Engineer: The target is the bacterial ethyl tert-butyl ether degradation protein EthD: MPMTLQVLYPTEGGTSFDYAYYTGKHMEIVTEHMSAHFDSVLVTRGLAGGPDTPPGFHAVATFTFADQAALDACLAAAGPAVGDIPNFYSGQPQMLIGEQIG

The starting binder is a nanobody, numbered sequentially along its chain: QVQLQESGGGLVQAGGSLRLSCAASERISSFDLMGWYRQAPGKEREFVATITSTGATYYADSVKGRFTISRDNAKNTVYLQMNSLKPEDTAVYYCAAWHFSSSPFYEYWGQGTQVTVSS

Computed backbone of the complex, before any changes:
Amino acid sequence: MPMTLQVLYPTEGGTSFDYAYYTGKHMEIVTEHMSAHFDSVLVTRGLAGGPDTPPGFHAVATFTFADQAALDACLAAAGPAVGDIPNFYSGQPQMLIGEQIG
Amino acid sequence: QVQLQESGGGLVQAGGSLRLSCAASERISSFDLMGWYRQAPGKEREFVATITSTGATYYADSVKGRFTISRDNAKNTVYLQMNSLKPEDTAVYYCAAWHFSSSPFYEYWGQGTQVTVSS
Repeated sequence: MPMTLQVLYPTEGGTSFDYAYYTGKHMEIVTEHMSAHFDSVLVTRGLAGGPDTPPGFHAVATFTFADQAALDACLAAAGPAVGDIPNFYSGQPQMLIGEQIG
Repeated sequence: QVQLQESGGGLVQAGGSLRLSCAASERISSFDLMGWYRQAPGKEREFVATITSTGATYYADSVKGRFTISRDNAKNTVYLQMNSLKPEDTAVYYCAAWHFSSSPFYEYWGQGTQVTVSS
């Protein structure tokens, strides 16, 4: 069963986000340690939360996995990437573990 | 209030072994990830090993084959078995734990335990 991990970086609380660092150094760390375990990653910059609505998130990363075992192995390998978050984001991220339903 | 307490550090000769323990103030099955980091004087804190709530493990290349992370849910403790120790393993070792499944994400660290490997 295909699984997903989403990492969301809220704007709430006036948090800051360094997009250049995120797409550069941080994604290098993600690739080095985690890419053996996920099938794909999509990173999205928040532009809006709807008509005339500021974005609720600076960015969202979505990782896909072939199955639960791949997701679990990827989570085990996430330490270096998680530890790097303070270098680009001043708040606390949110995470969603999911299964593909469409 | 989550607290993590490391123990088992000390002085050991190169080639020797130590086992570090990290006792948690709450059930370790509630953490999505636990692990060990280390920091040598004048260096950045570096990743050593992690273990998930389901038992999956991950190791830094520098320790693979020599270190083993494990957990005992009944004792609320995570262990790091360190074999074939080298002087470059000398560092303060920190236990860490994460809640990913709750919102927001939470991160906890212990105070550290010193490991010194003499040549």

Where do they meet?

Analyst: All structures and outcomes here are computed rather than measured, with each change judged by how the modelled interface scores. The nanobody's framework, CDR1 and CDR2 cover target residues D72 to P80, a largely helical stretch rich in alanine, and reach target H33. CDR3 lies against target L75, V82, P93 and M95. Each round alters the best design so far, called the reference.

Engineer: What does Y to N at position 58 do?

Analyst: Predicted binding is reduced. In CDR2, Y58 hydrogen-bonds to target H33 and rests against H33, A76 and A77. The variant has no reliable pose, but asparagine is plausibly too short to replace the ring's contacts.

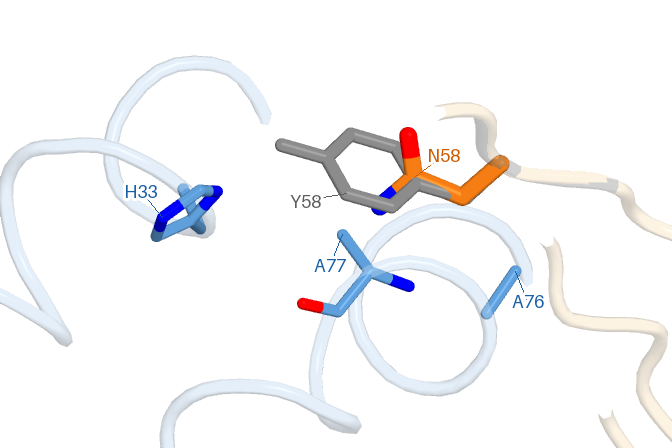
Y to N at position 58, overlaid on the reference pose, with the old side chain gray, the new one orange and target H33, A76 and A77 blue. Only one of the repeated predictions is pictured each time, with dashes for its possible hydrogen bonds; the text goes by what most predictions agree on, which may be fewer bonds.

Engineer: And Y to G at position 58, with F to M at position 100?

Analyst: The pair scores below the reference. Glycine removes the ring beside target H33, while flexible methionine replaces a CDR3 ring lying on target L75, V82 and M95. Either could cost packing, and the model cannot place this variant with confidence.

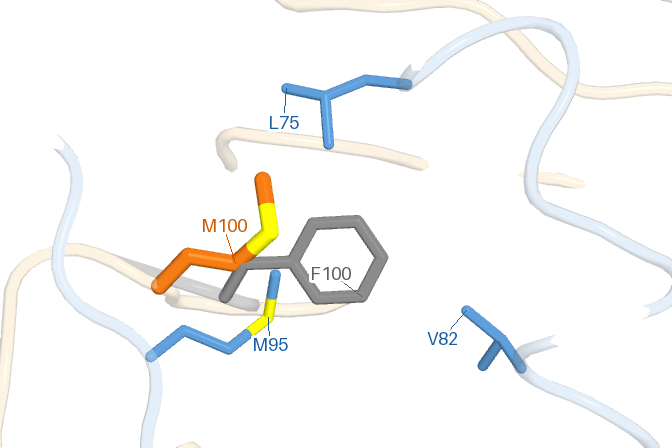
F to M at position 100, with target L75, V82 and M95.

Engineer: What about A to I at position 56, with Y to N at position 58?

Analyst: Predicted binding is about unchanged, so the reference stays. In CDR2, A56 lies against target D72; in the variant's shifted pose, I56 only grazes target A76, and N58 grazes A77 and P80. Binder L33, T50 and T52 lose contacts, while framework Y37, E44 and R45 gain them with target G83, Y21 and N87. Isoleucine seems to offset the cost of N58, perhaps through that shift.

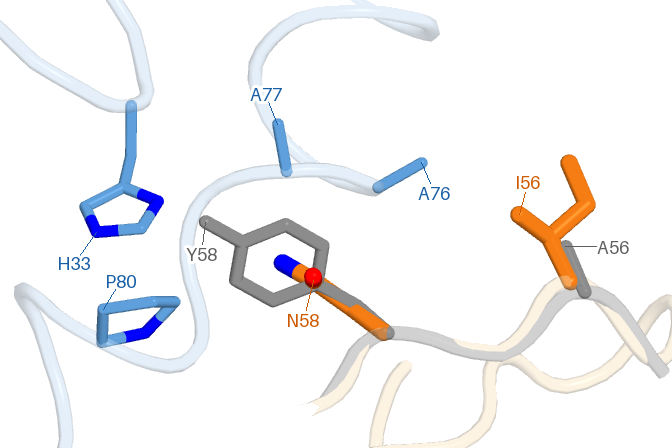
A to I at position 56 and Y to N at position 58, with the old binder overlaid on the new pose beside target H33, A76, A77 and P80.

Engineer: How does T to Y at position 50 fare?

Analyst: The modelled interaction gets weaker. T50, in CDR2, hydrogen-bonds to the backbone of target A76. The variant's placement is uncertain, but a large ring may not fit so close to the helix.

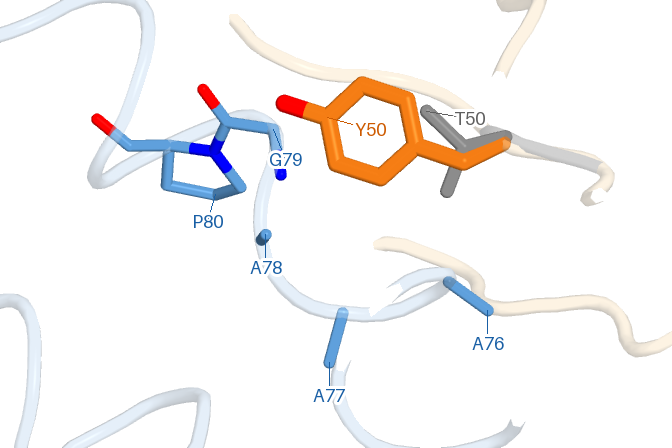
T to Y at position 50, overlaid on the reference pose beside target A76 to P80.

Engineer: And L to Y at position 33?

Analyst: It is inferior by the score. Binder L33, in CDR1, rests on target A76. No dependable pose emerges with tyrosine, so crowding against the helix is only an inference.

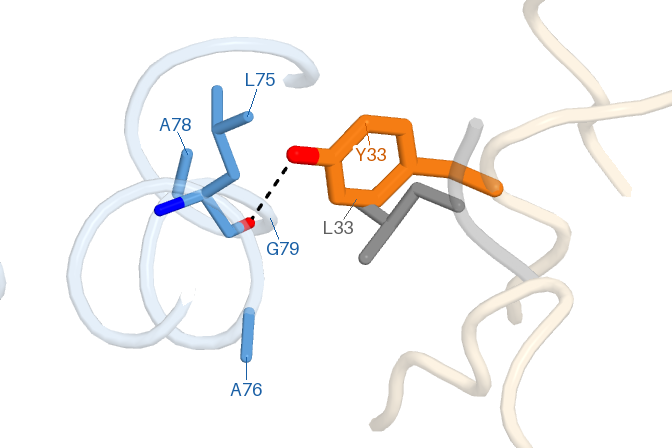
L to Y at position 33, with target L75, A76, A78 and G79.

Engineer: What comes of A to R at position 56?

Analyst: Predicted affinity decreases. Binder A56 touches target D72, so arginine might seem to offer a salt bridge, but there is no trustworthy pose to support one. A nearby opposite charge does not ensure that a long side chain can pair with it.

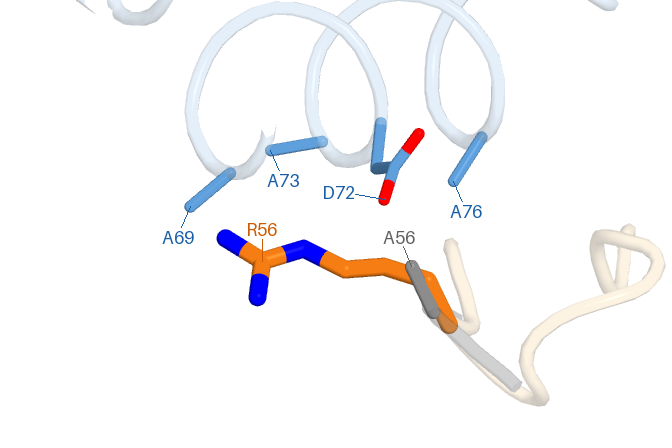
A to R at position 56, with target A69, D72, A73 and A76.

Engineer: What about T to V at position 54?

Analyst: It scores about level with the reference and is not kept. This CDR2 threonine hydrogen-bonds to target D72, whereas valine, similar in shape but lacking the hydroxyl, simply rests against it. That hydrogen bond appears to contribute little.

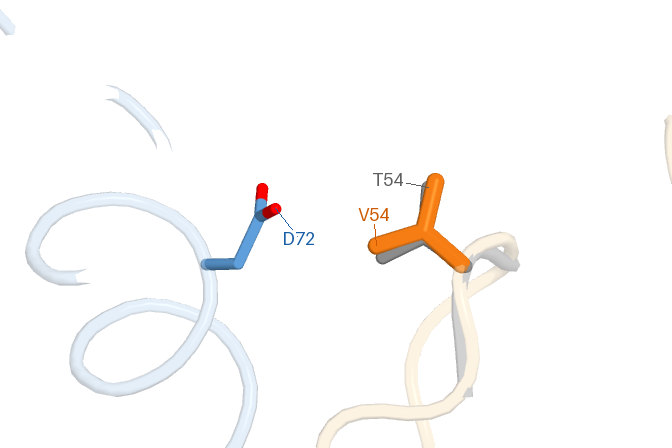
T to V at position 54, with target D72.

Engineer: Take L to F at position 33 together with T to L at position 50.

Analyst: Predicted binding is greatly reduced. Both original residues contact target A76, and both replacements are larger. They may crowd the helix, though the pose is unresolved and neither can be blamed alone.

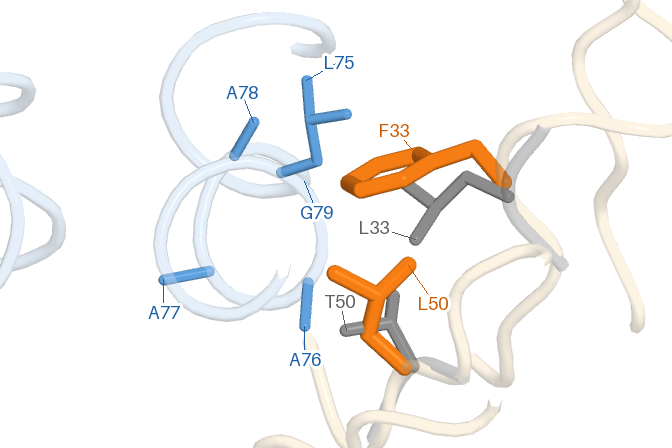
L to F at position 33 and T to L at position 50, overlaid on the reference pose beside target L75 to G79.

Engineer: And L to V at position 33 alone?

Analyst: Predicted binding is essentially unchanged, and the starting design remains the reference. Valine touches target L75 instead of A76. Binder Y37 and W98 gain packing around target G79, while binder A56 leaves D72. A somewhat smaller aliphatic residue seems tolerated.

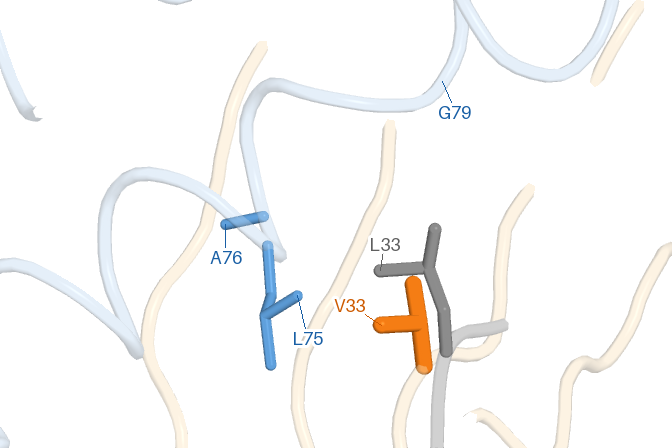
L to V at position 33, with target L75, A76 and G79.

Engineer: What follows from L to T at position 33 and T to R at position 50?

Analyst: The variant scores far below the reference. The two contacts with target A76 give way to no clear pose. Arginine would bring bulk and charge to a nonpolar patch, and threonine offers less hydrophobic surface than leucine, so either might contribute.

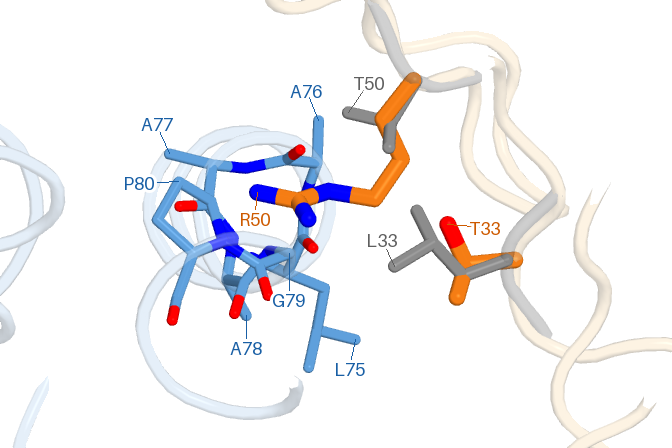
L to T at position 33 and T to R at position 50, overlaid on the reference pose beside target L75 to P80.

Engineer: In CDR3, what does S to V at position 103 do?

Analyst: It weakens the modelled interaction. S103 only brushes target Q94, and the variant cannot be placed reliably, so contacts do not explain the loss. A branched side chain may restrict the loop.

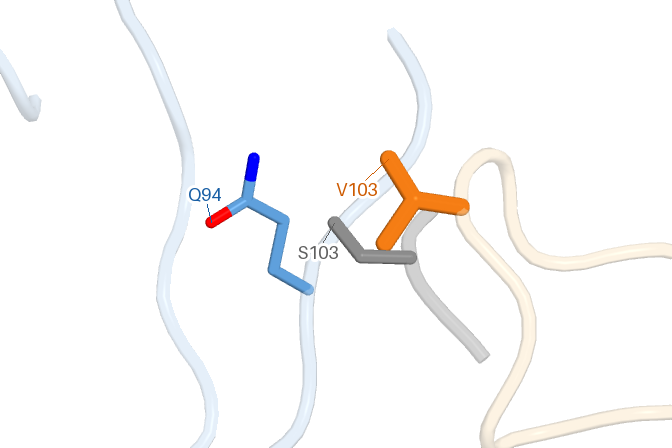
S to V at position 103, with target Q94.

Engineer: And S to G at position 103, with E to D at position 107?

Analyst: Predicted binding is improved, and both substitutions enter the reference. Where serine brushes target Q94, G103 forms a backbone-to-backbone hydrogen bond with target M95. Glycine's flexibility may let CDR3 approach that strand. Binder position 107 has no consistent target contact before or after, but this round does not separate the two effects.

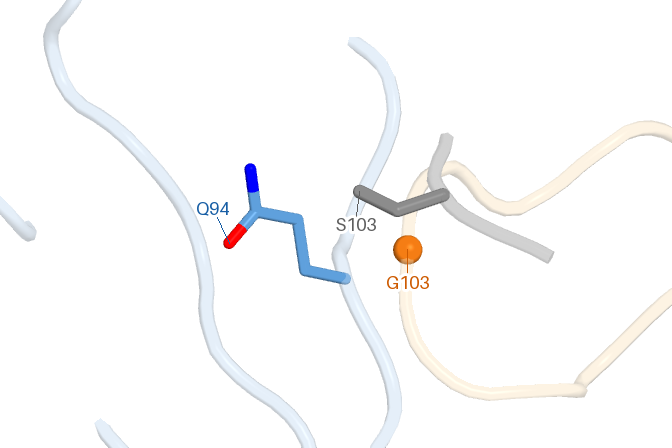
S to G at position 103, with target Q94.

Engineer: From there, what about Y to W at position 58?

Analyst: Predicted affinity decreases sharply. Tryptophan is aromatic but bulkier, and lacks the hydroxyl that tyrosine can offer target H33. With no settled pose, I can only infer that tyrosine better fits the space by H33, A76 and A77.

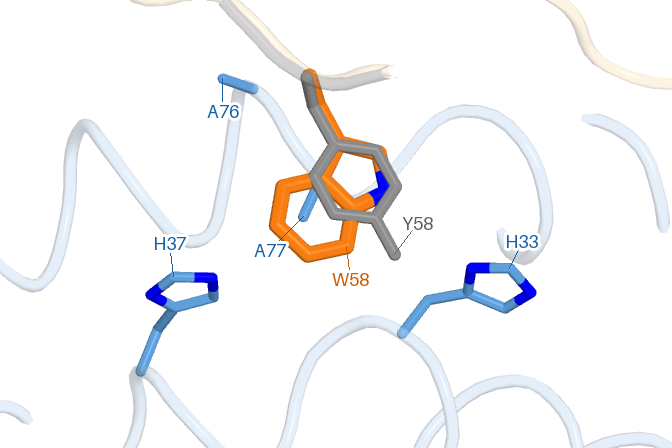
Y to W at position 58, with target H33, H37, A76 and A77.

Engineer: How does W to F at position 98 fare?

Analyst: It is superior by the score and becomes the reference. Either CDR3 ring lies against target V82, but with phenylalanine, framework Y37 gains packing on target G79 and G83. The smaller ring may let the helix settle closer there. Meanwhile binder T50 loses its hydrogen bond to target A76, and binder T52 loses one to D72 along with its L75 contact, so those interactions appear dispensable.

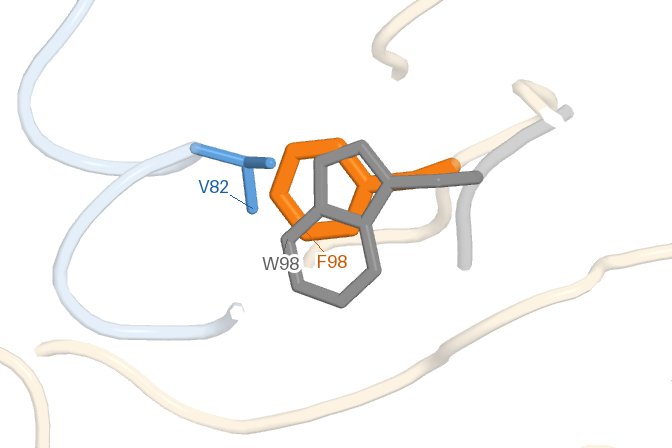
W to F at position 98, with target V82.

Engineer: And F to I at position 105?

Analyst: The modelled interaction gets stronger, so isoleucine carries forward. This CDR3 residue keeps its backbone hydrogen bond with target P93 and its packing against P93 and M95. It gives up target V82, while framework W109 gains contact with target G83. A more compact hydrophobic side chain may seat better between strand and helix.

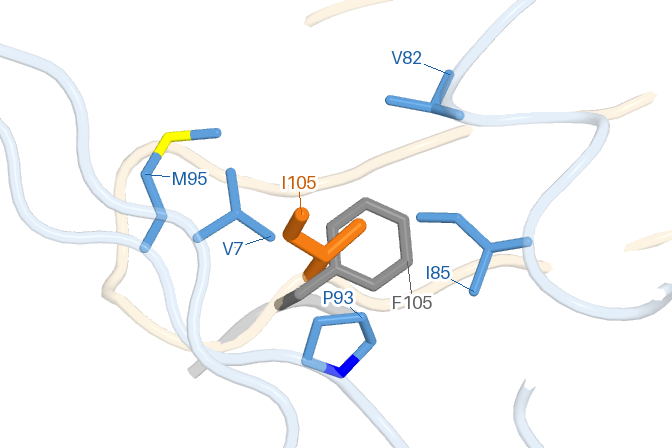
F to I at position 105, with target V7, V82, I85, P93 and M95.

Engineer: What about L to N at position 33, with T to I at position 50?

Analyst: That design is far inferior by the score. In the reference, both residues now only skim the helix. N33 hydrogen-bonds to the backbone of target G79, and I50 presses against the same glycine. Despite some gains elsewhere, framework Y37 and F47 lose their packing on G79, and binder Y58 loses its hydrogen bond to target H33. The new contacts may displace more valuable ones.

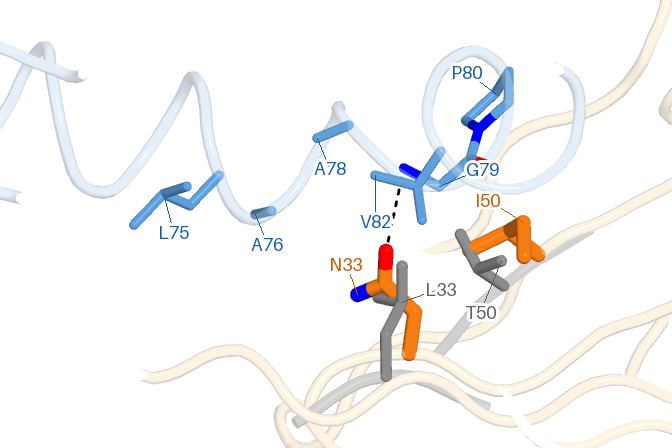
L to N at position 33 and T to I at position 50, with target L75, A76, A78, G79, P80 and V82.

Engineer: What does P to R at position 104 do?

Analyst: Predicted affinity increases, making this the reference. Proline only lightly touches target P93 and Q94. Arginine reaches from CDR3 to form a salt bridge with target E12, hydrogen-bonds to the Q92 backbone and lies along Q92 and Q94. Its length and charge seem suited to this polar patch. Neighbouring I105 also gains contact with target I85.

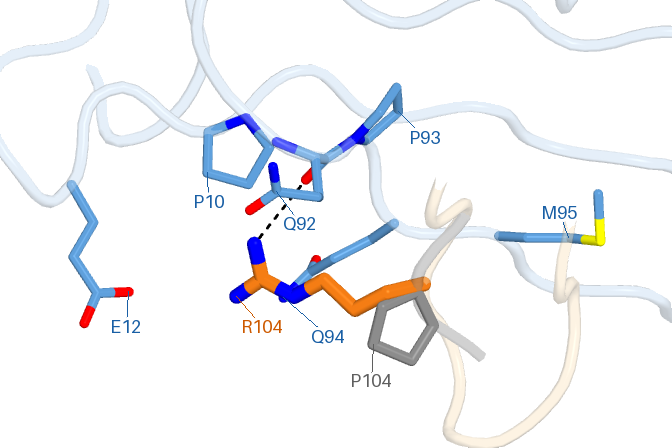
P to R at position 104, with target P10, E12 and Q92 to M95.

Engineer: And L to G at position 33, with R to S at position 104?

Analyst: Predicted binding is reduced. Serine still touches and hydrogen-bonds to target Q92, but loses the E12 salt bridge and the Q94 packing. Glycine gives up leucine's light helix contacts. Some contacts appear elsewhere, yet binder Y37 and F47 again lose packing on target G79, and Y58 its hydrogen bond to target H33. Either substitution could be responsible.

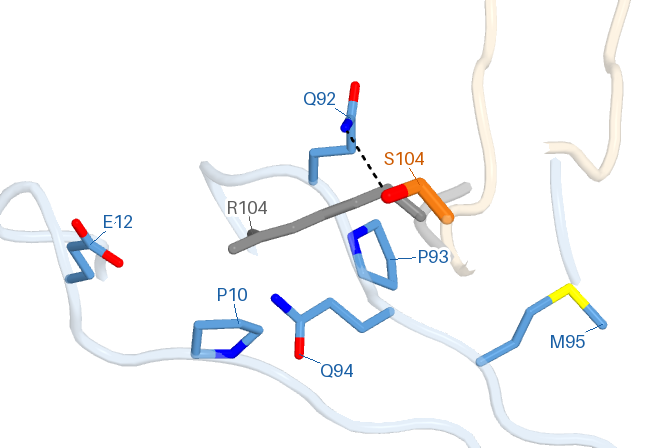
R to S at position 104, with target P10, E12 and Q92 to M95.

Engineer: Which design comes out best overall?

Analyst: The one combining W to F at position 98, S to G at 103, P to R at 104, F to I at 105 and E to D at 107, all in CDR3. It scores far above the start, with a confidently predicted interface.

Its sequence is: QVQLQESGGGLVQAGGSLRLSCAASERISSFDLMGWYRQAPGKEREFVATITSTGATYYADSVKGRFTISRDNAKNTVYLQMNSLKPEDTAVYYCAAFHFSSGRIYDYWGQGTQVTVSS

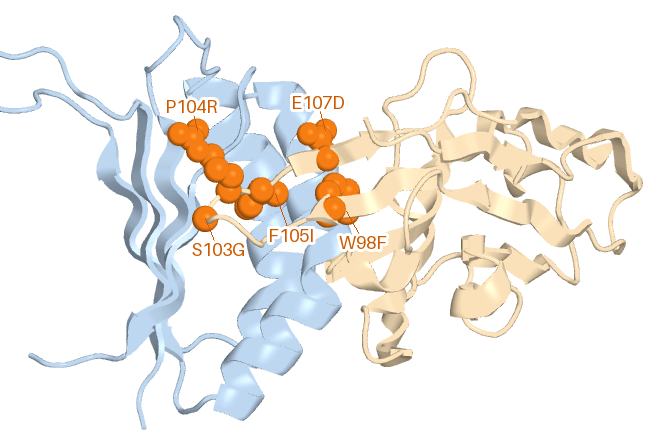
The final complex, with EthD pale blue, the nanobody pale orange and the side chains that differ from the start as orange spheres.

Engineer: So what does this target want from a binder?

Analyst: The predictions favor aromatic side chains over the target's helical surface from G79 to G83, supplied by Y37, F47, F98, F100 and W109, with Y37 also hydrogen-bonding to the G79 backbone. Of these, only position 98 is varied alone, and there phenylalanine is preferred to tryptophan. At binder position 58, they favor tyrosine paired with target H33.

Along target Q92 to M95, they favor a CDR3 that makes backbone hydrogen bonds, with compact, hydrophobic isoleucine at 105 and arginine at 104 reaching target E12. Glycine at 103 fits this picture, although its gain is seen only alongside D107. In the framework, E44 pairs with target K25, while D61 sits near the like-charged target E32, a possible repulsion that remains untested.

The predictions disfavor tyrosine at binder positions 33 or 50, changing those two together, arginine at 56, tryptophan at 58 and valine at 103. Overall, they favor keeping modest side chains against the helix, preserving the aromatic contacts around them and refining how CDR3 meets the target.